Researcher: The target is the Rho termination factor-like N-terminal domain-containing protein from Bacillaceae.

Target sequence: MKFYGHGIVWDKDNDKALCTFENGEYETDDQRAIDLLTEAGFEHDAEEPKSITEMGVPDLKKLAKQQGIEGYSKMDKEELLAVLVSE

Starting antibody Fv, numbered sequentially along each chain: VH: QVQLVQSGAEVKKPGASVKVSCKASGYTFITHDINWVRQATGQGLEWMGWMTPYKGDTGYAQKFQGRVTMTRNTSISTAYMELSSLRSEDTAVYYCARPSDEGYIYYYNGMGVWGQGTTVTVSS VL: QSVLTQPPSVSAAPGQKVTISCSGSSSNIGSRRVYWYQQLPGTAPKLLIYSNNKRPSGIPDRFSGSKSGTSATLGITGLQTGDEADYYCGTFDNSRNEPNVFGGGTKLTVL

Co-folded model of the target and the binder:
Amino acid sequence: MKFYGHGIVWDKDNDKALCTFENGEYETDDQRAIDLLTEAGFEHDAEEPKSITEMGVPDLKKLAKQQGIEGYSKMDKEELLAVLVSE
Amino acid sequence: QVQLVQSGAEVKKPGASVKVSCKASGYTFITHDINWVRQATGQGLEWMGWMTPYKGDTGYAQKFQGRVTMTRNTSISTAYMELSSLRSEDTAVYYCARPSDEGYIYYYNGMGVWGQGTTVTVSS
Amino acid sequence: QSVLTQPPSVSAAPGQKVTISCSGSSSNIGSRRVYWYQQLPGTAPKLLIYSNNKRPSGIPDRFSGSKSGTSATLGITGLQTGDEADYYCGTFDNSRNEPNVFGGGTKLTVL
């Protein structure tokens, strides 16, 4: 995932540089860096959709809501996958 | 206790250079960028650039590209800004500033720590 | 010439409320976090608001920030004579790749 920014980002918990931006860019596959930079609101390219089978229940419920699926709030993971994959 | 303490006032002639120092204390110097901002009398704030003490990288505002150099000495926790080919329009107070500490990572989130300012007067 | 437009001055009486506007564009306020700085006469600027609406430790809650679309607003309630200062908005500008563009500043007078 490619992030856009400037200067240093310092990881407090690990007491080391998380990244520096080179020509305003930083590219990484490290999920910790991705999570921290996304939470901090750094601009980034659109991520490719996760495989639906890799998503957690909260994310699956959000997707089901966006698709207008009724009763999604009471579904477990297997039920959510069944309704989302069949379409 | 986090402080940025700048060097004293300077009087320069047109065409000279000035080098302002900014000594950091109360935190680990390499964890935050140092920004430089100037303000002419009765005027607004003008960003000049940043310097990343961790690797020494810099980014300059286009207006100052070619005239400004921002450096550091990590062993004494000190940043420097040098402005060359001075003109009367460069008469201003020059500030160093550092981002705030908020959240799980340190990054630019407003300039929460400012030096006291260094007055540079350019006159003939 | 500022990328961000602020009124040159505002005024109000002690105890009253005032707002200071900051007008930008989709390349700055519309997509980036807004910061506000207070500069008392003869002093360095002080961070007043960060991340659009958050206050650093030590900033009283009578100072507030908000943004909507491409504009941001600083609100000050319970005005005191010690609030007379210059106020600057700041943000990142994507079109210039500049992390610190400032507004022209607003002088607050408490009458």

Modeller: All structures and binding outcomes here are computed, and none has been measured.

Researcher: With H: and L: marking the binder's heavy and light chains, how is the mutant with H:T31->D and H:Y108->N expected to compare with the start?

Modeller: Its predicted binding is impaired. H:T31 rests against target W10 and H:Y108 against target H6. The new side chains cannot be placed reliably, but a charged aspartate and a small amide may be poor partners for those rings. Either edit could be responsible.

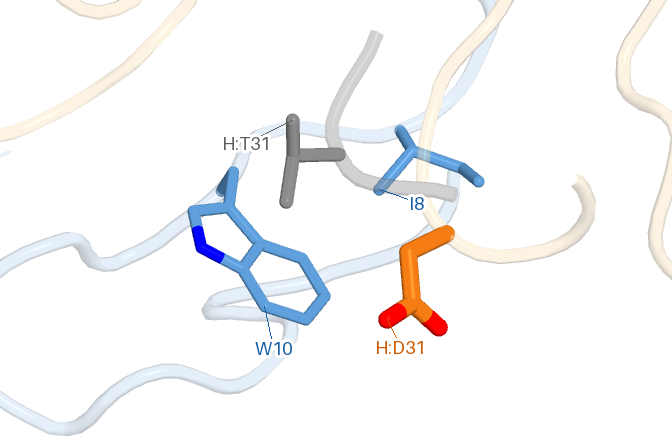
H:T31->D near target I8 and W10, with the old side chain gray, the new one orange and target residues blue. Here and below, any dashes link polar atoms that lie close in one sampled model; some don't hold up in repeat predictions, and the text doesn't count them.

Researcher: In which direction does H:T52->Y shift affinity?

Modeller: Downward, in the prediction. H:T52, in CDR-H2, sits against target I8. The tyrosine's position is uncertain, though its ring plausibly needs more room than the compact threonine leaves.

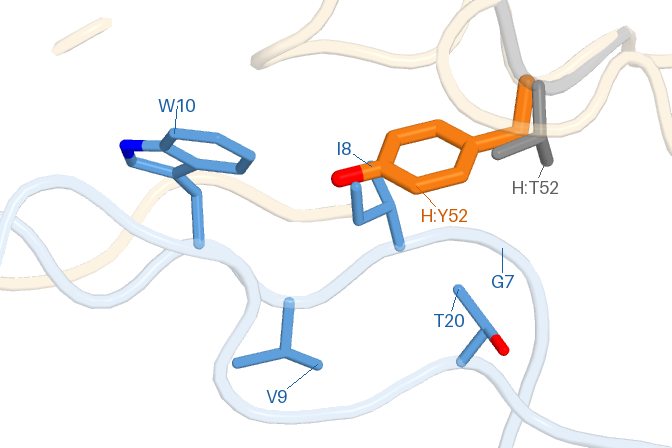
H:T52->Y overlaid on the earlier design's pose, with target G7, I8, V9, W10 and T20.

Researcher: Does H:K55->T weaken the interaction?

Modeller: No, the modelled interaction is essentially unaffected. Lysine and threonine both only graze target T20 from CDR-H2, which suggests that the lysine's length and charge add little. The edit is not kept.

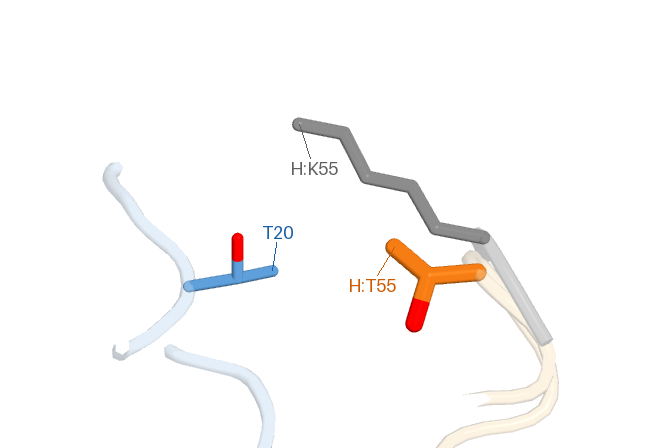
H:K55->T beside target T20.

Researcher: After H:T31->N, does the binder hold the target more or less tightly?

Modeller: Less tightly, by prediction. Threonine at this CDR-H1 position lies against target W10, while asparagine has no dependable placement. Since this lone edit adds no charge, the loss may come from giving up threonine's branched shape and methyl group beside the indole ring.

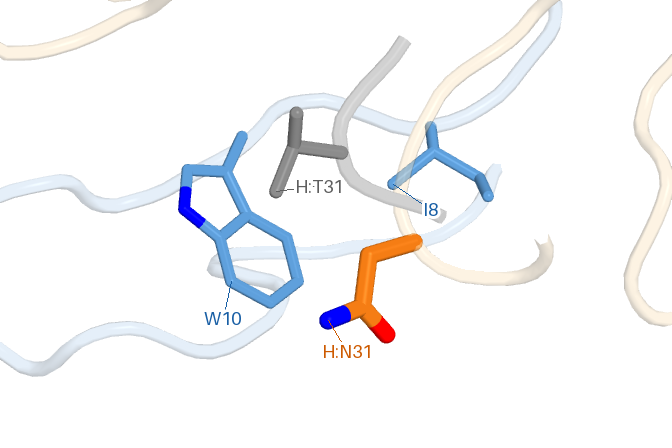
H:T31->N with target I8 and W10.

Researcher: Should I expect H:I30->T with H:Y108->T to leave binding intact, or change it?

Modeller: Expect a change for the worse. H:I30 contacts target W10, and H:Y108 contacts target H6. The mutant's geometry is unclear, but threonine is smaller than either residue and probably offers those rings less nonpolar surface. The two effects cannot be separated.

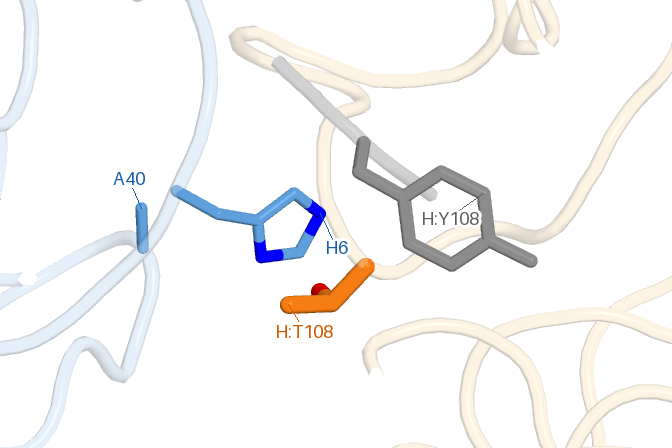
H:Y108->T overlaid on the earlier design's pose, with target H6 and A40.

Researcher: What is the expected affinity change for H:Y106->R with L:P99->G?

Modeller: A decrease. H:Y106, in CDR-H3, hydrogen bonds backbone to backbone with target W10 and lies against target W10 and K12. L:P99, in CDR-L3, meets target H6. Neither replacement is placed with confidence. Arginine would bring a positive charge near that lysine, and glycine might loosen the loop, so either could contribute.

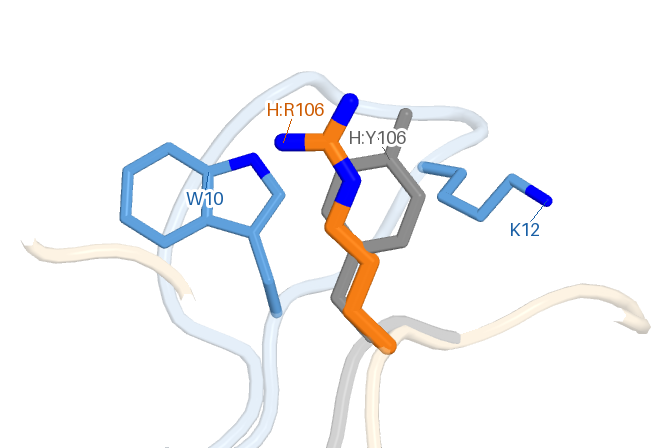
H:Y106->R with target W10 and K12.

Researcher: How does H:T31->D with L:F92->P compare with the best design so far?

Modeller: Binding is predicted to be poorer. The original residues touch target W10 and H6 respectively, and the new contacts are unknown. Proline could distort CDR-L3, but replacing H:T31 has already been unfavorable alone, so this mutant says little about L:F92.

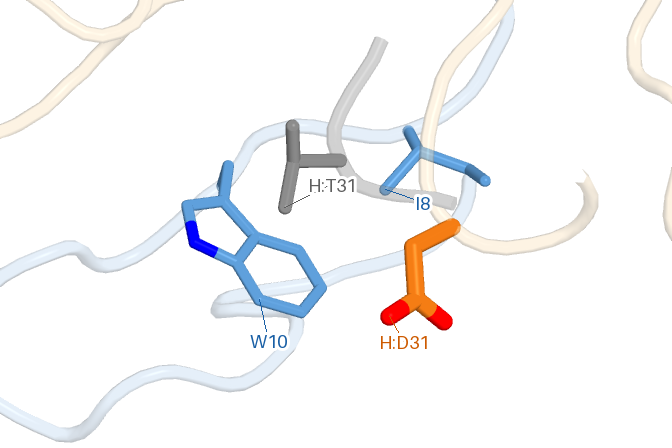
H:T31->D with target I8 and W10.

Researcher: Which way does affinity move with H:Y106->E and L:P99->Y?

Modeller: Computed affinity drops. Glutamate removes the aromatic ring beside target W10 and K12, while tyrosine puts a bulky group where proline meets target H6. There is no trustworthy structure for the mutant, but any attraction between the glutamate and target K12 appears insufficient to offset the pair's costs.

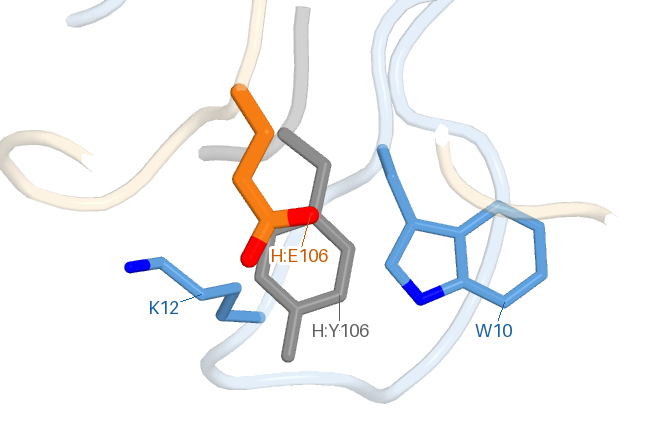
H:Y106->E with target W10 and K12.

Researcher: Do H:I30->Y and H:T31->L weaken the interaction?

Modeller: Yes, and the predicted loss is large. Both original residues lean on target W10, and both replacements are bigger. Their arrangement is unresolved, so crowding is only an inference. Still, adding hydrophobic bulk around an aromatic ring is no help unless the shape fits.

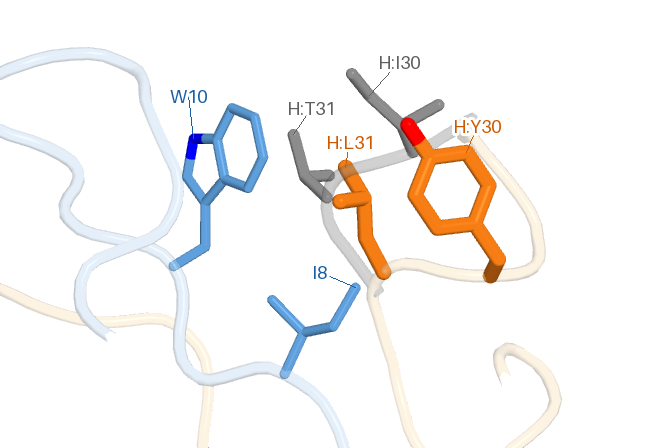
H:T31->L and H:I30->Y with target I8 and W10.

Researcher: With H:T31->D and H:Y108->W, is the target bound more or less tightly?

Modeller: Less tightly, the prediction suggests. The edits alter the contacts with target W10 and H6, and what replaces those contacts is uncertain. Tryptophan keeps H:108 aromatic, yet every mutant carrying H:T31->D has fared worse, so the tryptophan cannot be judged separately.

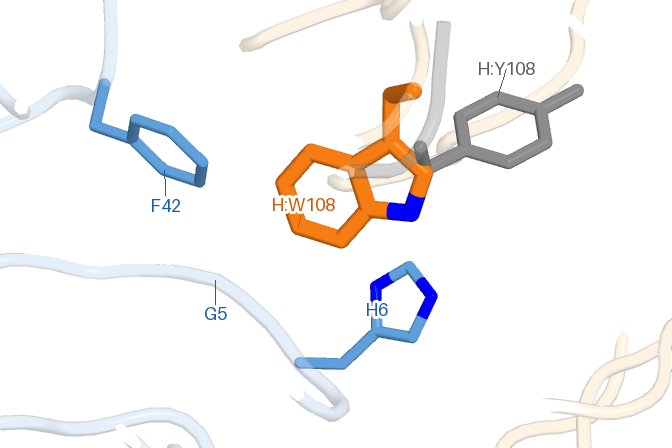
H:Y108->W with target G5, H6 and F42.

Researcher: Does H:H32->Y leave binding intact, or change it?

Modeller: It changes predicted binding greatly, for the worse. H:H32 only brushes target I8, so its direct contact does not explain a loss this large, and the tyrosine cannot be located reliably. Perhaps the larger ring disturbs its CDR-H1 neighbors: H:T31 against target W10, and H:D33, which hydrogen bonds to the backbone of target I8.

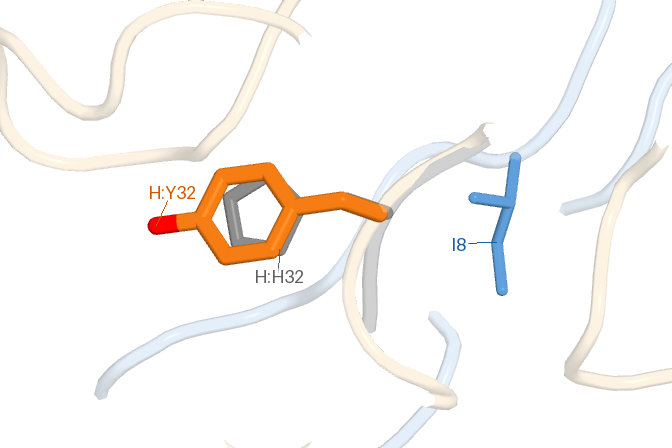
H:H32->Y overlaid on the earlier design's pose, with target I8.

Researcher: What affinity change is expected from H:T31->Q with H:Y106->Q?

Modeller: A decrease is expected. Both original residues contact target W10, and H:Y106 also lies along target K12. The glutamines have no clear placement, but flexible polar chains probably cover the indole less well than a branched threonine and a flat ring. The start remains the best design so far.

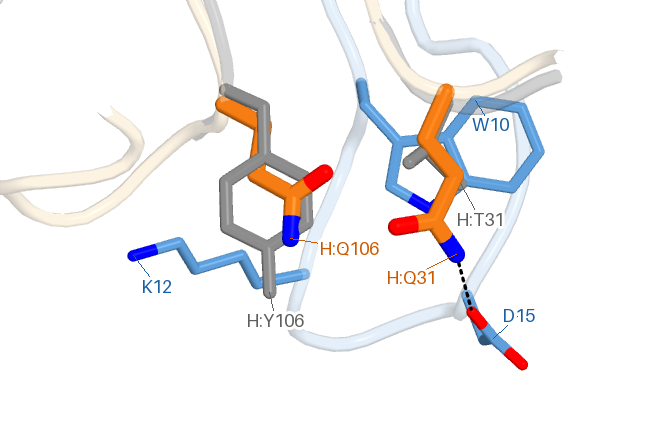
H:Y106->Q and H:T31->Q with target W10, K12 and D15.

Researcher: How does L:N94->R with L:P99->H fare against that design?

Modeller: Predicted binding improves. L:N94, in CDR-L3, scarcely reaches target E43, whereas the longer, positively charged arginine forms a salt bridge with it. That glutamate also pairs with L:R32 in the starting design. Meanwhile, histidine gives up the proline's contact with target H6 and finds no consistent partner. The salt bridge is the likelier source of the gain, although this mutant does not isolate it. Both edits are carried forward.

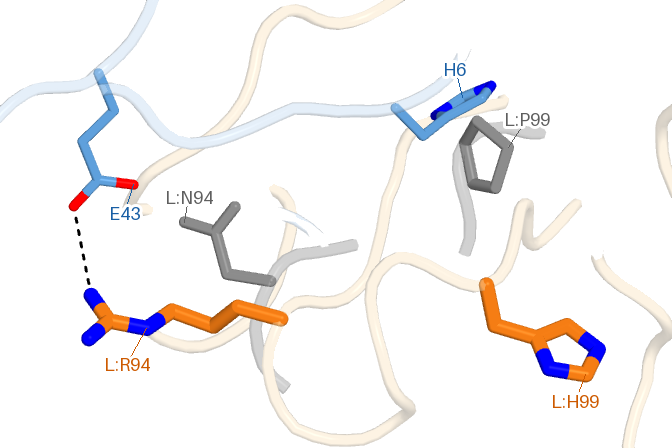
L:N94->R and L:P99->H with target H6 and E43.

Researcher: In which direction do H:K55->N and L:F92->G shift affinity from there?

Modeller: Upward, as modelled. Asparagine only skims target T20, just as lysine does. Glycine loses the phenylalanine's contact with target H6 and makes no lasting one of its own, while H:W50 gains a contact with target G7. These changes do not clearly explain the improvement. Removing the ring may let the heavy chain settle closer, but neither edit can take the credit alone. Both join the best design so far.

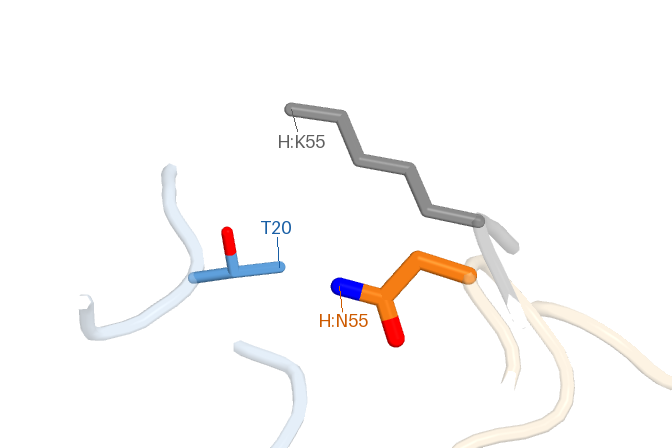
H:K55->N beside target T20.

Researcher: Does H:H32->M with H:T52->H weaken the interaction?

Modeller: Yes, it is predicted to weaken sharply. The histidine at H:52 still meets target I8, but the methionine loses the faint touch that H:H32 has there. Nearby, H:I30 leaves target W10, and H:D33 loses both its contact with target G7 and its hydrogen bond to the backbone of target I8.

CDR-H3 does gain contacts: H:D101 forms a salt bridge with target K12, H:I105 reaches target F42, and H:Y107 hydrogen bonds to the backbone of target H6. They apparently cannot make up for the disrupted CDR-H1 contacts. Neither edit is kept.

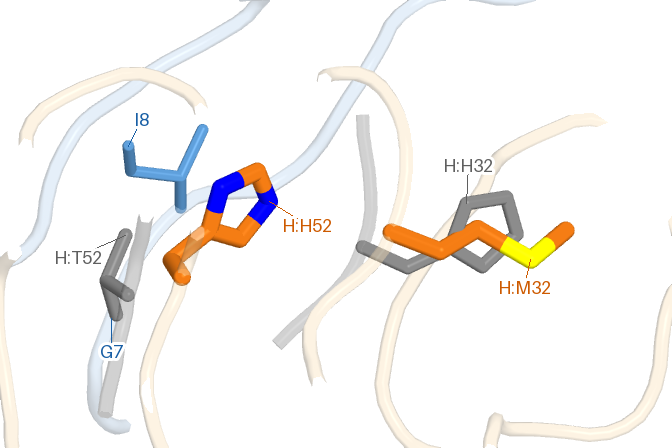
H:T52->H and H:H32->M with target G7 and I8.

Researcher: What is the expected affinity change for H:Y104->E with H:Y107->F?

Modeller: None to speak of is predicted. In the best design so far, H:Y104 rests on target E39, and the glutamate instead lightly touches target K12 and L36. Phenylalanine keeps the contacts of H:Y107 with target A40 and F42 but drops the one with target V9. Unless the effects cancel, the ring at H:104 and the hydroxyl at H:107 seem dispensable. The best design so far is unchanged.

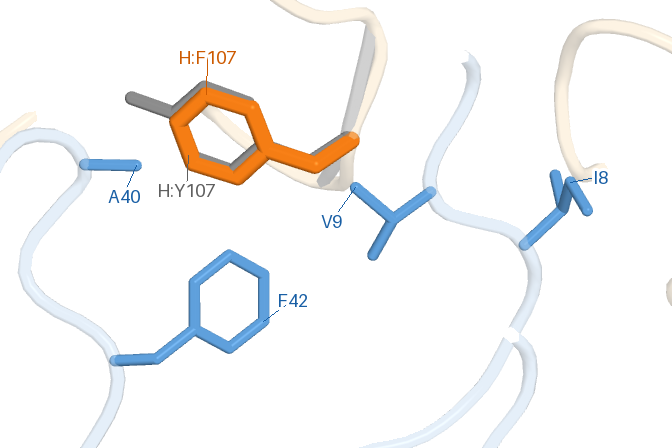
H:Y107->F with target I8, V9, A40 and F42.

Researcher: How does L:H99->P compare with the best design so far?

Modeller: Binding is predicted to improve, and the edit is kept. In the current design, which includes H:N55 and L:G92, L:H99 does lie against target H6 and hydrogen bonds to it. Restoring proline keeps the packing without the hydrogen bond. Its rigid ring may shape CDR-L3 in a way worth more than that bond. This also supports the inference that the arginine drives the earlier gain from L:N94->R with L:P99->H.

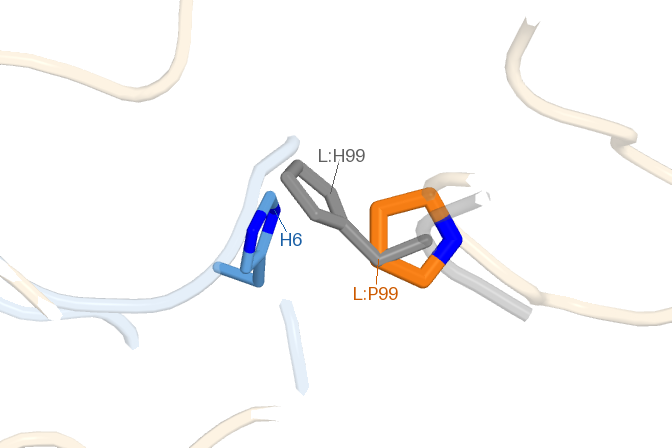
L:H99->P beside target H6.

Researcher: Which design is best overall?

Modeller: The one differing from the start by H:K55->N, L:F92->G and L:N94->R. Its predicted binding is far better than the start's, and its interface is modelled with moderate confidence.

Final sequence: VH: QVQLVQSGAEVKKPGASVKVSCKASGYTFITHDINWVRQATGQGLEWMGWMTPYNGDTGYAQKFQGRVTMTRNTSISTAYMELSSLRSEDTAVYYCARPSDEGYIYYYNGMGVWGQGTTVTVSS VL: QSVLTQPPSVSAAPGQKVTISCSGSSSNIGSRRVYWYQQLPGTAPKLLIYSNNKRPSGIPDRFSGSKSGTSATLGITGLQTGDEADYYCGTGDRSRNEPNVFGGGTKLTVL

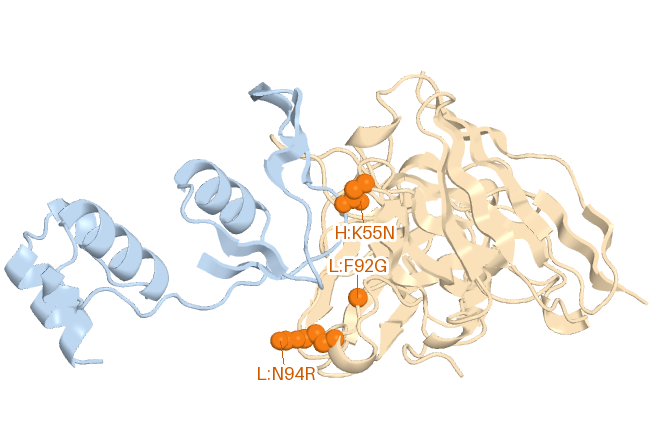
The whole final complex, with the target pale blue, the binder pale orange and side chains that differ from the start as orange spheres.

Researcher: What does this target want from a binder?

Modeller: The predictions favor closely fitted packing around target I8 and W10, from branched H:I30, compact threonines at H:31 and H:52, and aromatic H:Y54 and H:Y106. Hydrophobic H:I105 and an aromatic ring at H:107 cover the patch formed by target V9, L36, A40 and F42, while H:D33, H:G103 and H:Y106 supply hydrogen bonds. Target H6 sits against the rings of H:W50, H:Y108 and L:P99. Among the light chain's arginines, L:R32 and L:R94 pair with target E43, and L:R33 bonds to the backbone of target A40. Several of these positions are never edited, so their roles rest on modelled contacts alone.

There appears to be latitude at H:55 and H:104, and glycine at L:92 is favored when paired with H:N55. The predictions argue against replacing H:H32 or H:T31, putting a ring at H:52, or keeping histidine at L:99. With less certainty, because those edits come in pairs, they also disfavor trading the rings at H:106 and H:108 for polar or charged side chains.